# Mutations in an antibody Fv modelled against a TusA-related sulfurtransferase

The target was a TusA-related sulfurtransferase from Eubacteriales, possibly a single domain of the protein. The site spanned a helical surface and the neighbouring strands and loops. All structures and changes in binding described here were computed, not measured.

Target sequence: MIQRRMTLDHPIGLHDVRKVVERIKNIGEGEELVIQMSSQDSFRAEGIFSVLDKKDYQWTAKGGHDGNDYYIVARKR

Starting Fv: VH: EVQLVESGGGLVQPGGSLRLSCAASGFKFYISAMTWVRQAPGKGLEWVSYISNAGTVTYYADSVKGRFTISRDNSKNTLYLQMNSLRAEDTAVYYCARASVDYDGGYMKVWGQGTLVTVSS VL: DIQMTQSPSSLSASVGDRVTITCQASQDIKKYLNWYQQKPGKAPKLLIYDATSLQTGVPSRFSGSGSGTDFTFTISSLQPEDIATYYCQQSYNARATFGQGTKVEIK

Here is the predicted structure of the unmutated complex.
Amino acid sequence: MIQRRMTLDHPIGLHDVRKVVERIKNIGEGEELVIQMSSQDSFRAEGIFSVLDKKDYQWTAKGGHDGNDYYIVARKR
Amino acid sequence: EVQLVESGGGLVQPGGSLRLSCAASGFKFYISAMTWVRQAPGKGLEWVSYISNAGTVTYYADSVKGRFTISRDNSKNTLYLQMNSLRAEDTAVYYCARASVDYDGGYMKVWGQGTLVTVSS
Amino acid sequence: DIQMTQSPSSLSASVGDRVTITCQASQDIKKYLNWYQQKPGKAPKLLIYDATSLQTGVPSRFSGSGSGTDFTFTISSLQPEDIATYYCQQSYNARATFGQGTKVEIK
């Protein structure tokens, strides 16, 4: 399993959703994408989930131990 | 049709507890963050609490921290607010709202009609 | 938390008047400022998001401007149905703080 990583800078916006769309094109079988952002931006992640659903990726969303980070882990279905 | 409906408000004595519910329909609840916003009679809007789509990130206004607990059940499309140790200053209409930036870029476009909580002796 | 300060607290104007409400943030919130209308007994309604973007279905007489810490909301020609309280609210972070509101009345 190969993890590819990206970090989105606070505050995230539509530009960041576009970055995810472009990055996900490079995610193939046996790979997963880990998207890291501030927990204060978790409310802006809806567009990312919508794109992942539309592109038929499975995903989970997790909070970090320290409460500062929010992660989306996606892999191709 | 996108809809949020609050319930569980009522009259309660100081020190008592109430649990508010917010039933969601017409959108993908499991991708949306949610918030509670309250309004005391004749006063402005006050943000109360936030919960992320999966429930793994929560925030509380200082005035309610330690007394209120936000939670959600994505299998039931329902948001909750457990309110403990209620005080007179918690008297307000409580709104739930979708707290996610949607496809169009808008924010808090969907609100419930609110449920009244009265804390009085 | 980010403090939002609205001015004025209330105003009274005639039909057809231009109405201006200001909102000031305690820190730089970039464009992440929203405006809501609330009529008595009703939930708030989003009018403007991200400082300047008009929500679908909202009349073009409503507009917003500003960035950073200073924001302005304008009704170009006040109508009788615009009697309401207006709130600014920041979406720079998840702790969605509101201004104290501005009550708009018709003379």

Numbering is sequential along each chain. Antibody residues are labelled heavy or light, and all others belong to the target. Each mutant was built on, and compared with, the best design so far (the reference), initially the starting Fv.

## Heavy S52D

Heavy S52D greatly increased predicted affinity and became the reference. In CDR-H2, heavy Ser52 had only grazed Ser42 and Tyr70, whereas the aspartate lay against Tyr70 and hydrogen-bonded to it. The longer side chain probably brought a good acceptor within reach of the tyrosine hydroxyl, outweighing a lost contact between light Lys30 and Pro11.

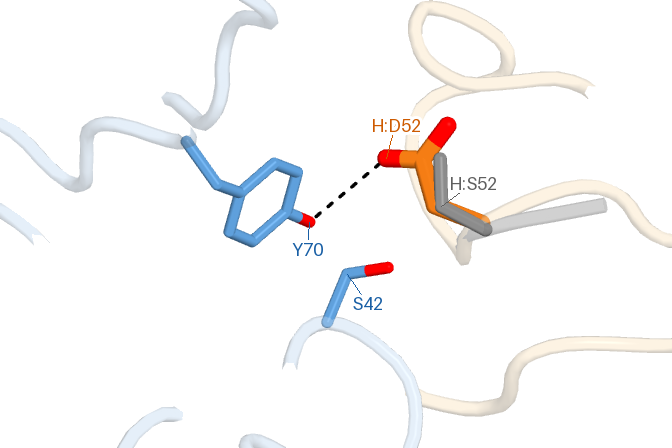
Heavy S52D near Ser42 and Tyr70, with the old side chain in gray, the new one in orange and target residues in blue. Only one of the repeated predictions is pictured each time, with dashes for its possible hydrogen bonds; the text goes by what most predictions agree on, which may be fewer bonds.

## Heavy S32K/D52V

Heavy S32K/D52V underperformed by a wide margin in silico. In CDR-H1, the lysine replaced the serine's hydrogen bond to Glu46 with a salt bridge. The valine touched Ser42 and Tyr70 but could not hydrogen-bond, and the salt bridge from heavy Lys28 to Asp53 disappeared. Losing the Tyr70 bond plausibly mattered, although the two mutations were not separated.

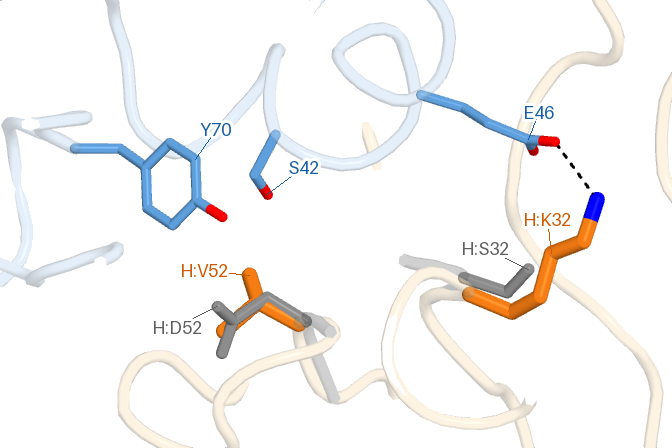
Heavy S32K/D52V with Ser42, Glu46 and Tyr70.

## Heavy N53Y

Heavy N53Y was a much poorer predicted binder. The CDR-H2 asparagine had rested on Phe49 and hydrogen-bonded to Tyr70. The tyrosine kept Phe49 and reached Trp59 and Ala61, bonding to the latter's backbone, but gave up the Tyr70 bond. Heavy Tyr30 also lost contact with Trp59, and heavy Lys28 with Asp53, suggesting that the ring displaced useful neighbours.

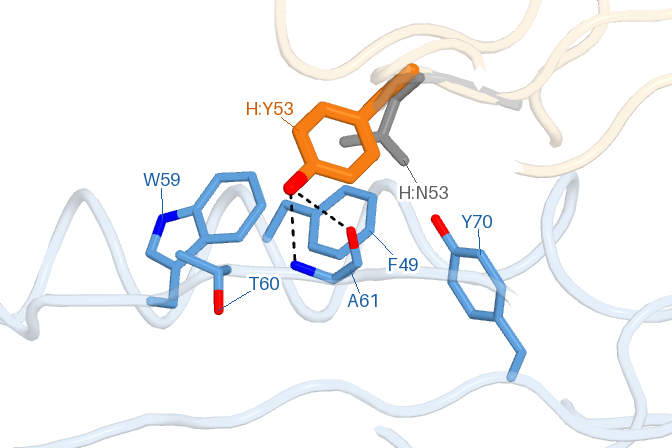
Heavy N53Y with Phe49, Trp59, Thr60, Ala61 and Tyr70.

## Light S91Y

Light S91Y left predicted binding essentially unchanged, and the reference was kept. Both side chains at this CDR-L3 position touched Phe43, and the backbone bond to Arg44 survived, as might be expected of a main-chain interaction. Light Tyr92 gained a backbone bond to Arg44, while heavy Val101 lost its own to Phe43.

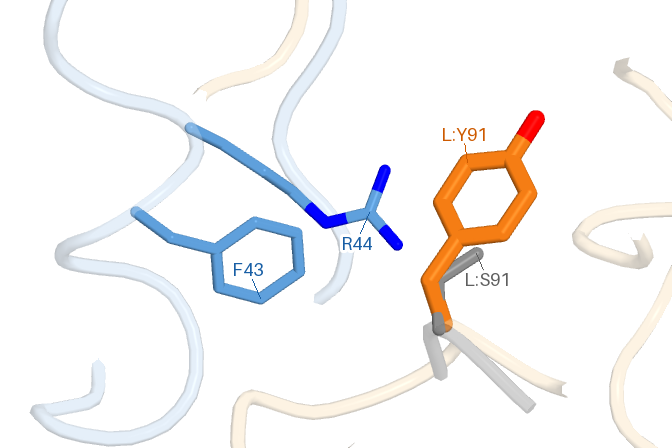
Light S91Y beside Phe43 and Arg44.

## Light N93I/A96F

Light N93I/A96F outperformed the reference in silico and replaced it. In CDR-L3, the isoleucine lay against Gln40 as the asparagine had, while the phenylalanine reached Phe43, with which the alanine had made no stable contact. Heavy Tyr59 lost its bond to the Gln40 side chain. Fuller burial of Phe43 could explain the gain, but neither mutation was tested alone.

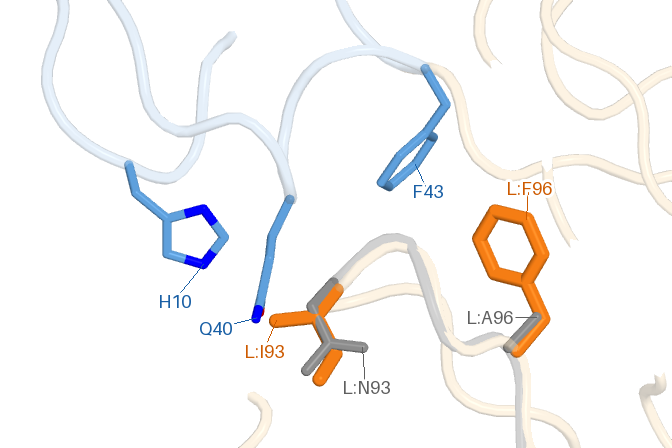
Light N93I/A96F with His10, Gln40 and Phe43.

## Heavy A33V

Predicted affinity fell sharply with heavy A33V. Valine touched Phe43 just as the CDR-H1 alanine had, but the adjacent heavy Ser32 lost its hydrogen bond to Glu46. The β-branched side chain may have shifted the loop, although the contacts did not fully explain so large a decrease.

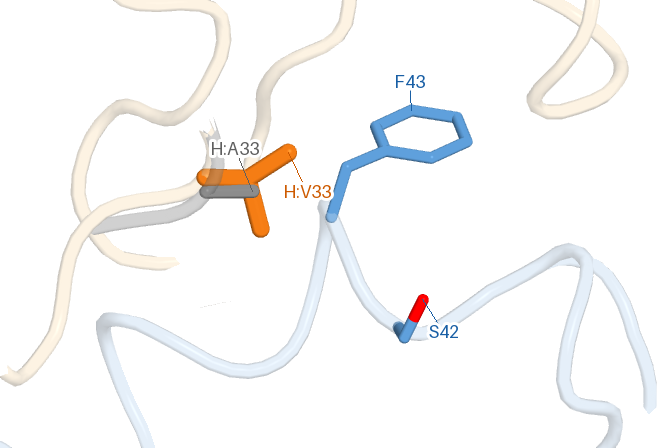
Heavy A33V beside Ser42 and Phe43.

## Heavy Y50R

Heavy Y50R was expected to be a far weaker binder. The CDR-H2 tyrosine had lain against Phe43 and hydrogen-bonded to both Ser42 and the Phe43 backbone. Arginine kept only the packing, and light Ala94 lost its backbone bond to Gln40 and its contact with Phe43. A flexible, charged side chain apparently could not replace a hydroxyl held on a rigid ring.

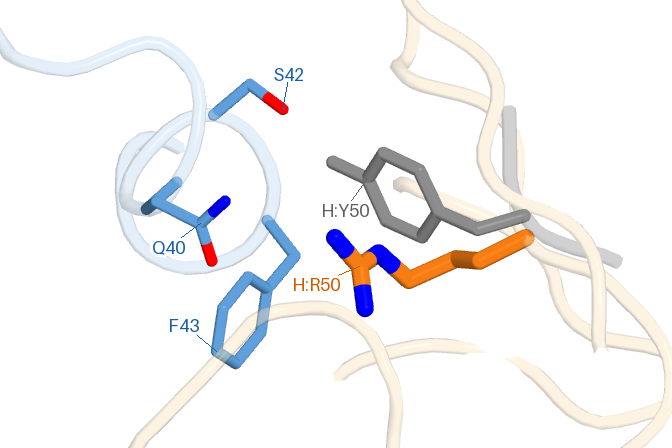
Heavy Y50R with Gln40, Ser42 and Phe43.

## Heavy D102V

Heavy D102V made no appreciable difference to predicted binding and was not retained. The CDR-H3 aspartate had only skirted Arg44, Glu46 and Gly47, and valine merely brushed Glu46. Heavy Tyr103 gained contacts with Gly13 and the Arg44 backbone, without net benefit.

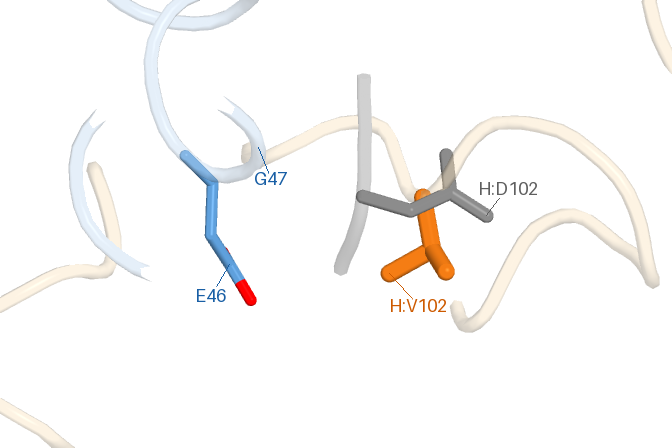
Heavy D102V near Glu46 and Gly47.

## Heavy D52S/light F96L

Combining heavy D52S with light F96L strongly reduced predicted binding. The serine no longer bonded to Tyr70, and the leucine made no lasting contact with Phe43. The earlier single mutant implicated heavy position 52, leaving the share of light position 96 uncertain.

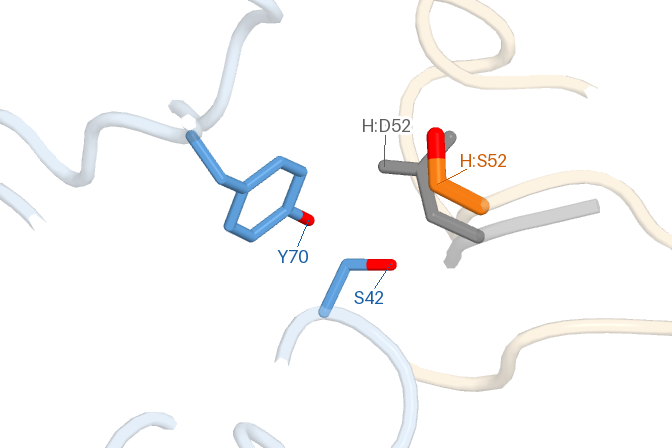
Heavy D52S near Ser42 and Tyr70.

## Heavy T56V

Heavy T56V improved predicted binding and became the reference. The CDR-H2 threonine had touched Lys62 and hydrogen-bonded to the Gly63 backbone. Valine, similar in shape but nonpolar, gave up that bond and nestled against Ala61, Lys62 and Tyr70, suggesting that this strand surface rewarded hydrophobic packing. Further away, heavy Ile31 reached Ser50, and heavy Tyr107 bonded to Arg44.

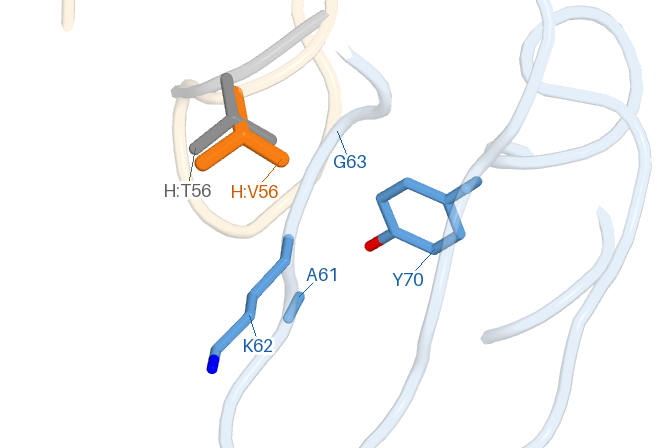
Heavy T56V with Ala61, Lys62, Gly63 and Tyr70.

## Heavy Y30W/D52N

Heavy Y30W/D52N markedly decreased predicted affinity. In CDR-H1, tryptophan kept the tyrosine's packing against Asp53 and Trp59 but not its hydrogen bond to Asp53. The asparagine still bonded to Tyr70, though it lacked the aspartate's charge and packed against Ser42 instead. Heavy Val101 also lost its backbone bond to Phe43. Either mutation could have been responsible.

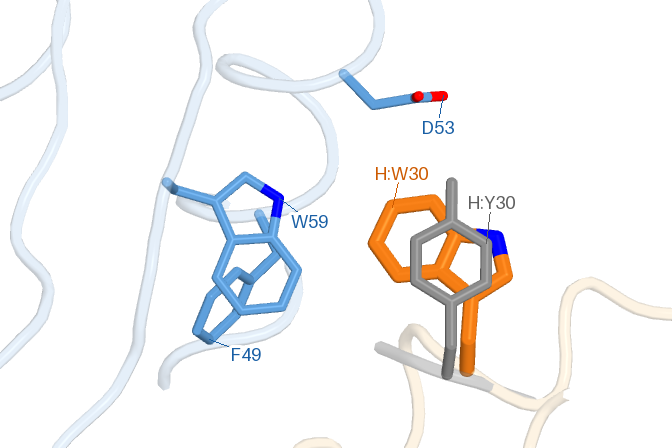
Heavy Y30W with Phe49, Asp53 and Trp59.

## Heavy A33F/A99I

Heavy A33F/A99I performed about as well as the reference in silico and was not carried forward. The phenylalanine extended from Phe43 to Ser42, Glu46 and Phe49, and the CDR-H3 isoleucine met Phe43, which the alanine had scarcely reached. As with A33V, heavy Ser32 lost its bond to Glu46. Here the added packing may have compensated, so size alone did not rule out a residue at heavy position 33.

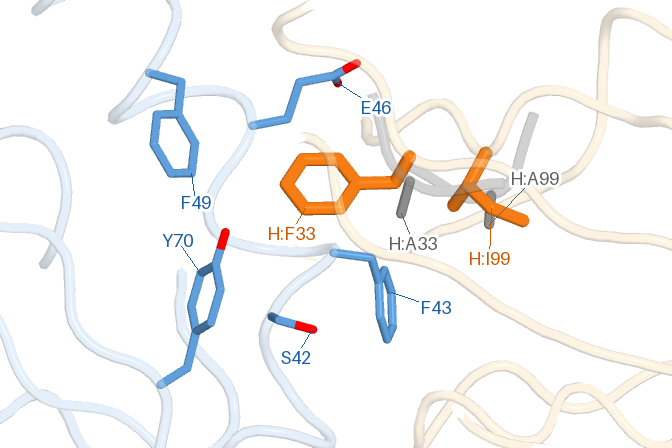
Heavy A33F/A99I with Ser42, Phe43, Glu46, Phe49 and Tyr70.

## Heavy D52S/N53D

Heavy D52S/N53D was expected to be a much weaker binder. Both original residues had hydrogen-bonded to Tyr70, and heavy Asn53 had also touched Phe49. The mutant could not be placed reliably on the target, so its contacts were unknown and any explanation would be speculative.

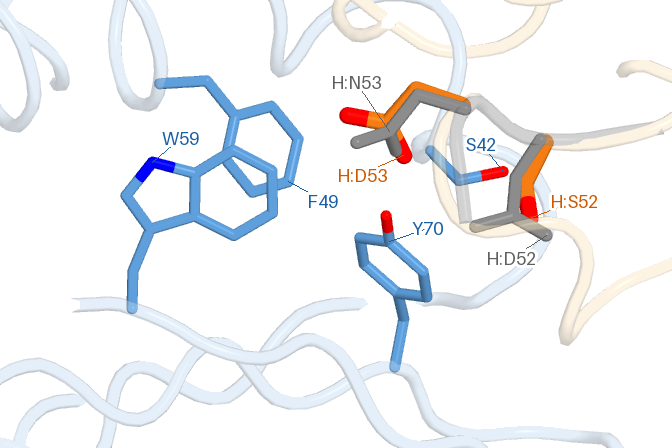
Heavy D52S/N53D laid onto the pose of the reference, with Ser42, Phe49, Trp59 and Tyr70.

## Heavy Y103L

Predicted binding was effectively unchanged by heavy Y103L, and the reference stood. Neither tyrosine nor leucine at this CDR-H3 position engaged the target consistently, which probably explained the tolerance.

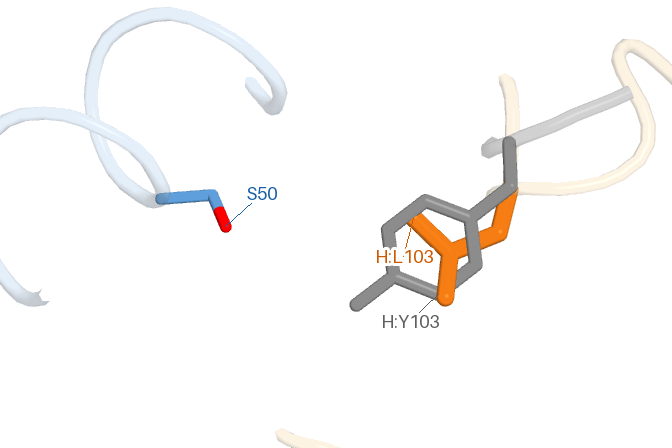
Heavy Y103L shown with Ser50.

## Heavy Y50H

Heavy Y50H fell far short of the reference in silico. Histidine still touched Phe43 but bonded to neither Ser42 nor the Phe43 backbone, and heavy Tyr107 lost its hold on Arg44. An aromatic ring was apparently insufficient without the reach of the tyrosine hydroxyl.

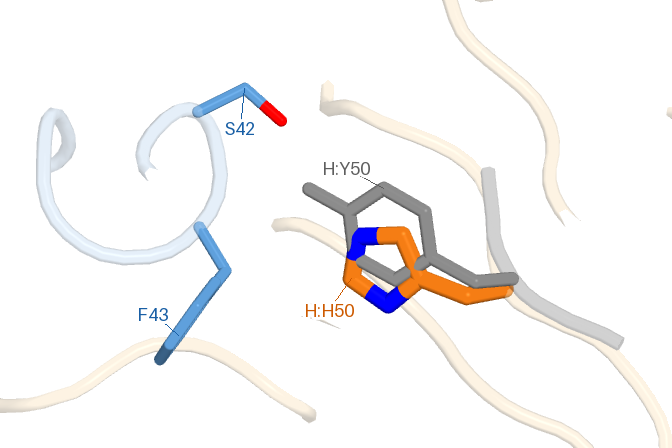
Heavy Y50H beside Ser42 and Phe43.

## Heavy Y50T

Heavy Y50T was a poorer predicted binder, and the reference was kept. Threonine offered a hydroxyl but seemed too short to use it, making no persistent target contact. Heavy Val101 also lost its backbone bond to Phe43. The contacts did not explain why the decrease was milder than with arginine or histidine.

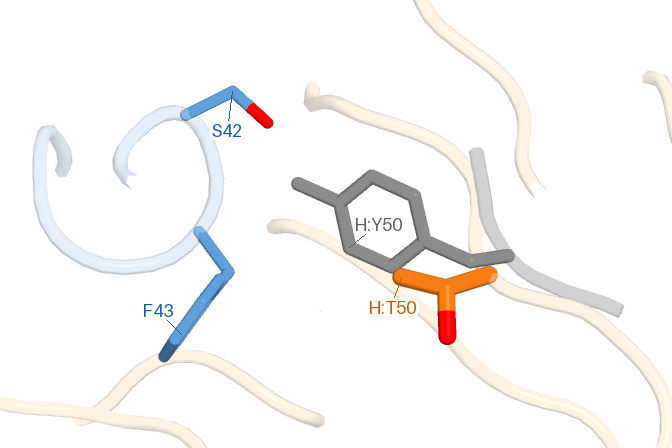
Heavy Y50T near Ser42 and Phe43.

## Final design

The best design carried heavy S52D/T56V and light N93I/A96F. Its interface was modelled with confidence, and its predicted affinity was far higher than that of the starting Fv.

Final Fv: VH: EVQLVESGGGLVQPGGSLRLSCAASGFKFYISAMTWVRQAPGKGLEWVSYIDNAGVVTYYADSVKGRFTISRDNSKNTLYLQMNSLRAEDTAVYYCARASVDYDGGYMKVWGQGTLVTVSS VL: DIQMTQSPSSLSASVGDRVTITCQASQDIKKYLNWYQQKPGKAPKLLIYDATSLQTGVPSRFSGSGSGTDFTFTISSLQPEDIATYYCQQSYIARFTFGQGTKVEIK

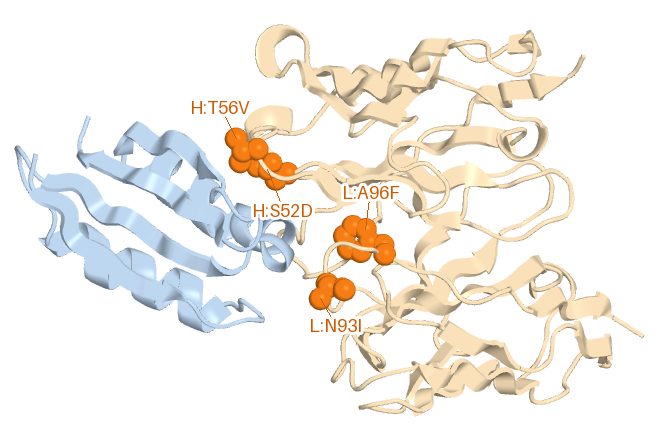
The final complex, with the target in pale blue, the Fv in pale orange and the mutated side chains as orange spheres.

## What the predictions favored

The predictions favored enclosing Phe43 with aromatic and nonpolar side chains, here heavy Ala33, Tyr50, Val101 and Tyr107 and light Ala94 and Phe96. Heavy position 50 called for tyrosine, which alone among the residues tried combined that packing with bonds to Ser42 and the Phe43 backbone. Around Tyr70, the preferred arrangement was compact polar partners, heavy Asp52 and Asn53, next to a small hydrophobic residue, heavy Val56.

Polar contacts completed the modelled interface: heavy Tyr30 with Asp53; heavy Ser32, Arg98 and Ser100 with Glu46; heavy Tyr107 with Arg44; and heavy Tyr59 with Ser39 and Gln40. The mutations at light position 91 and heavy positions 102 and 103 offered no advantage. The predictions argued against replacing heavy Tyr50 or Asp52, introducing valine at heavy position 33, or placing a bulky ring at heavy position 53, where extra contacts came at the expense of established hydrogen bonding.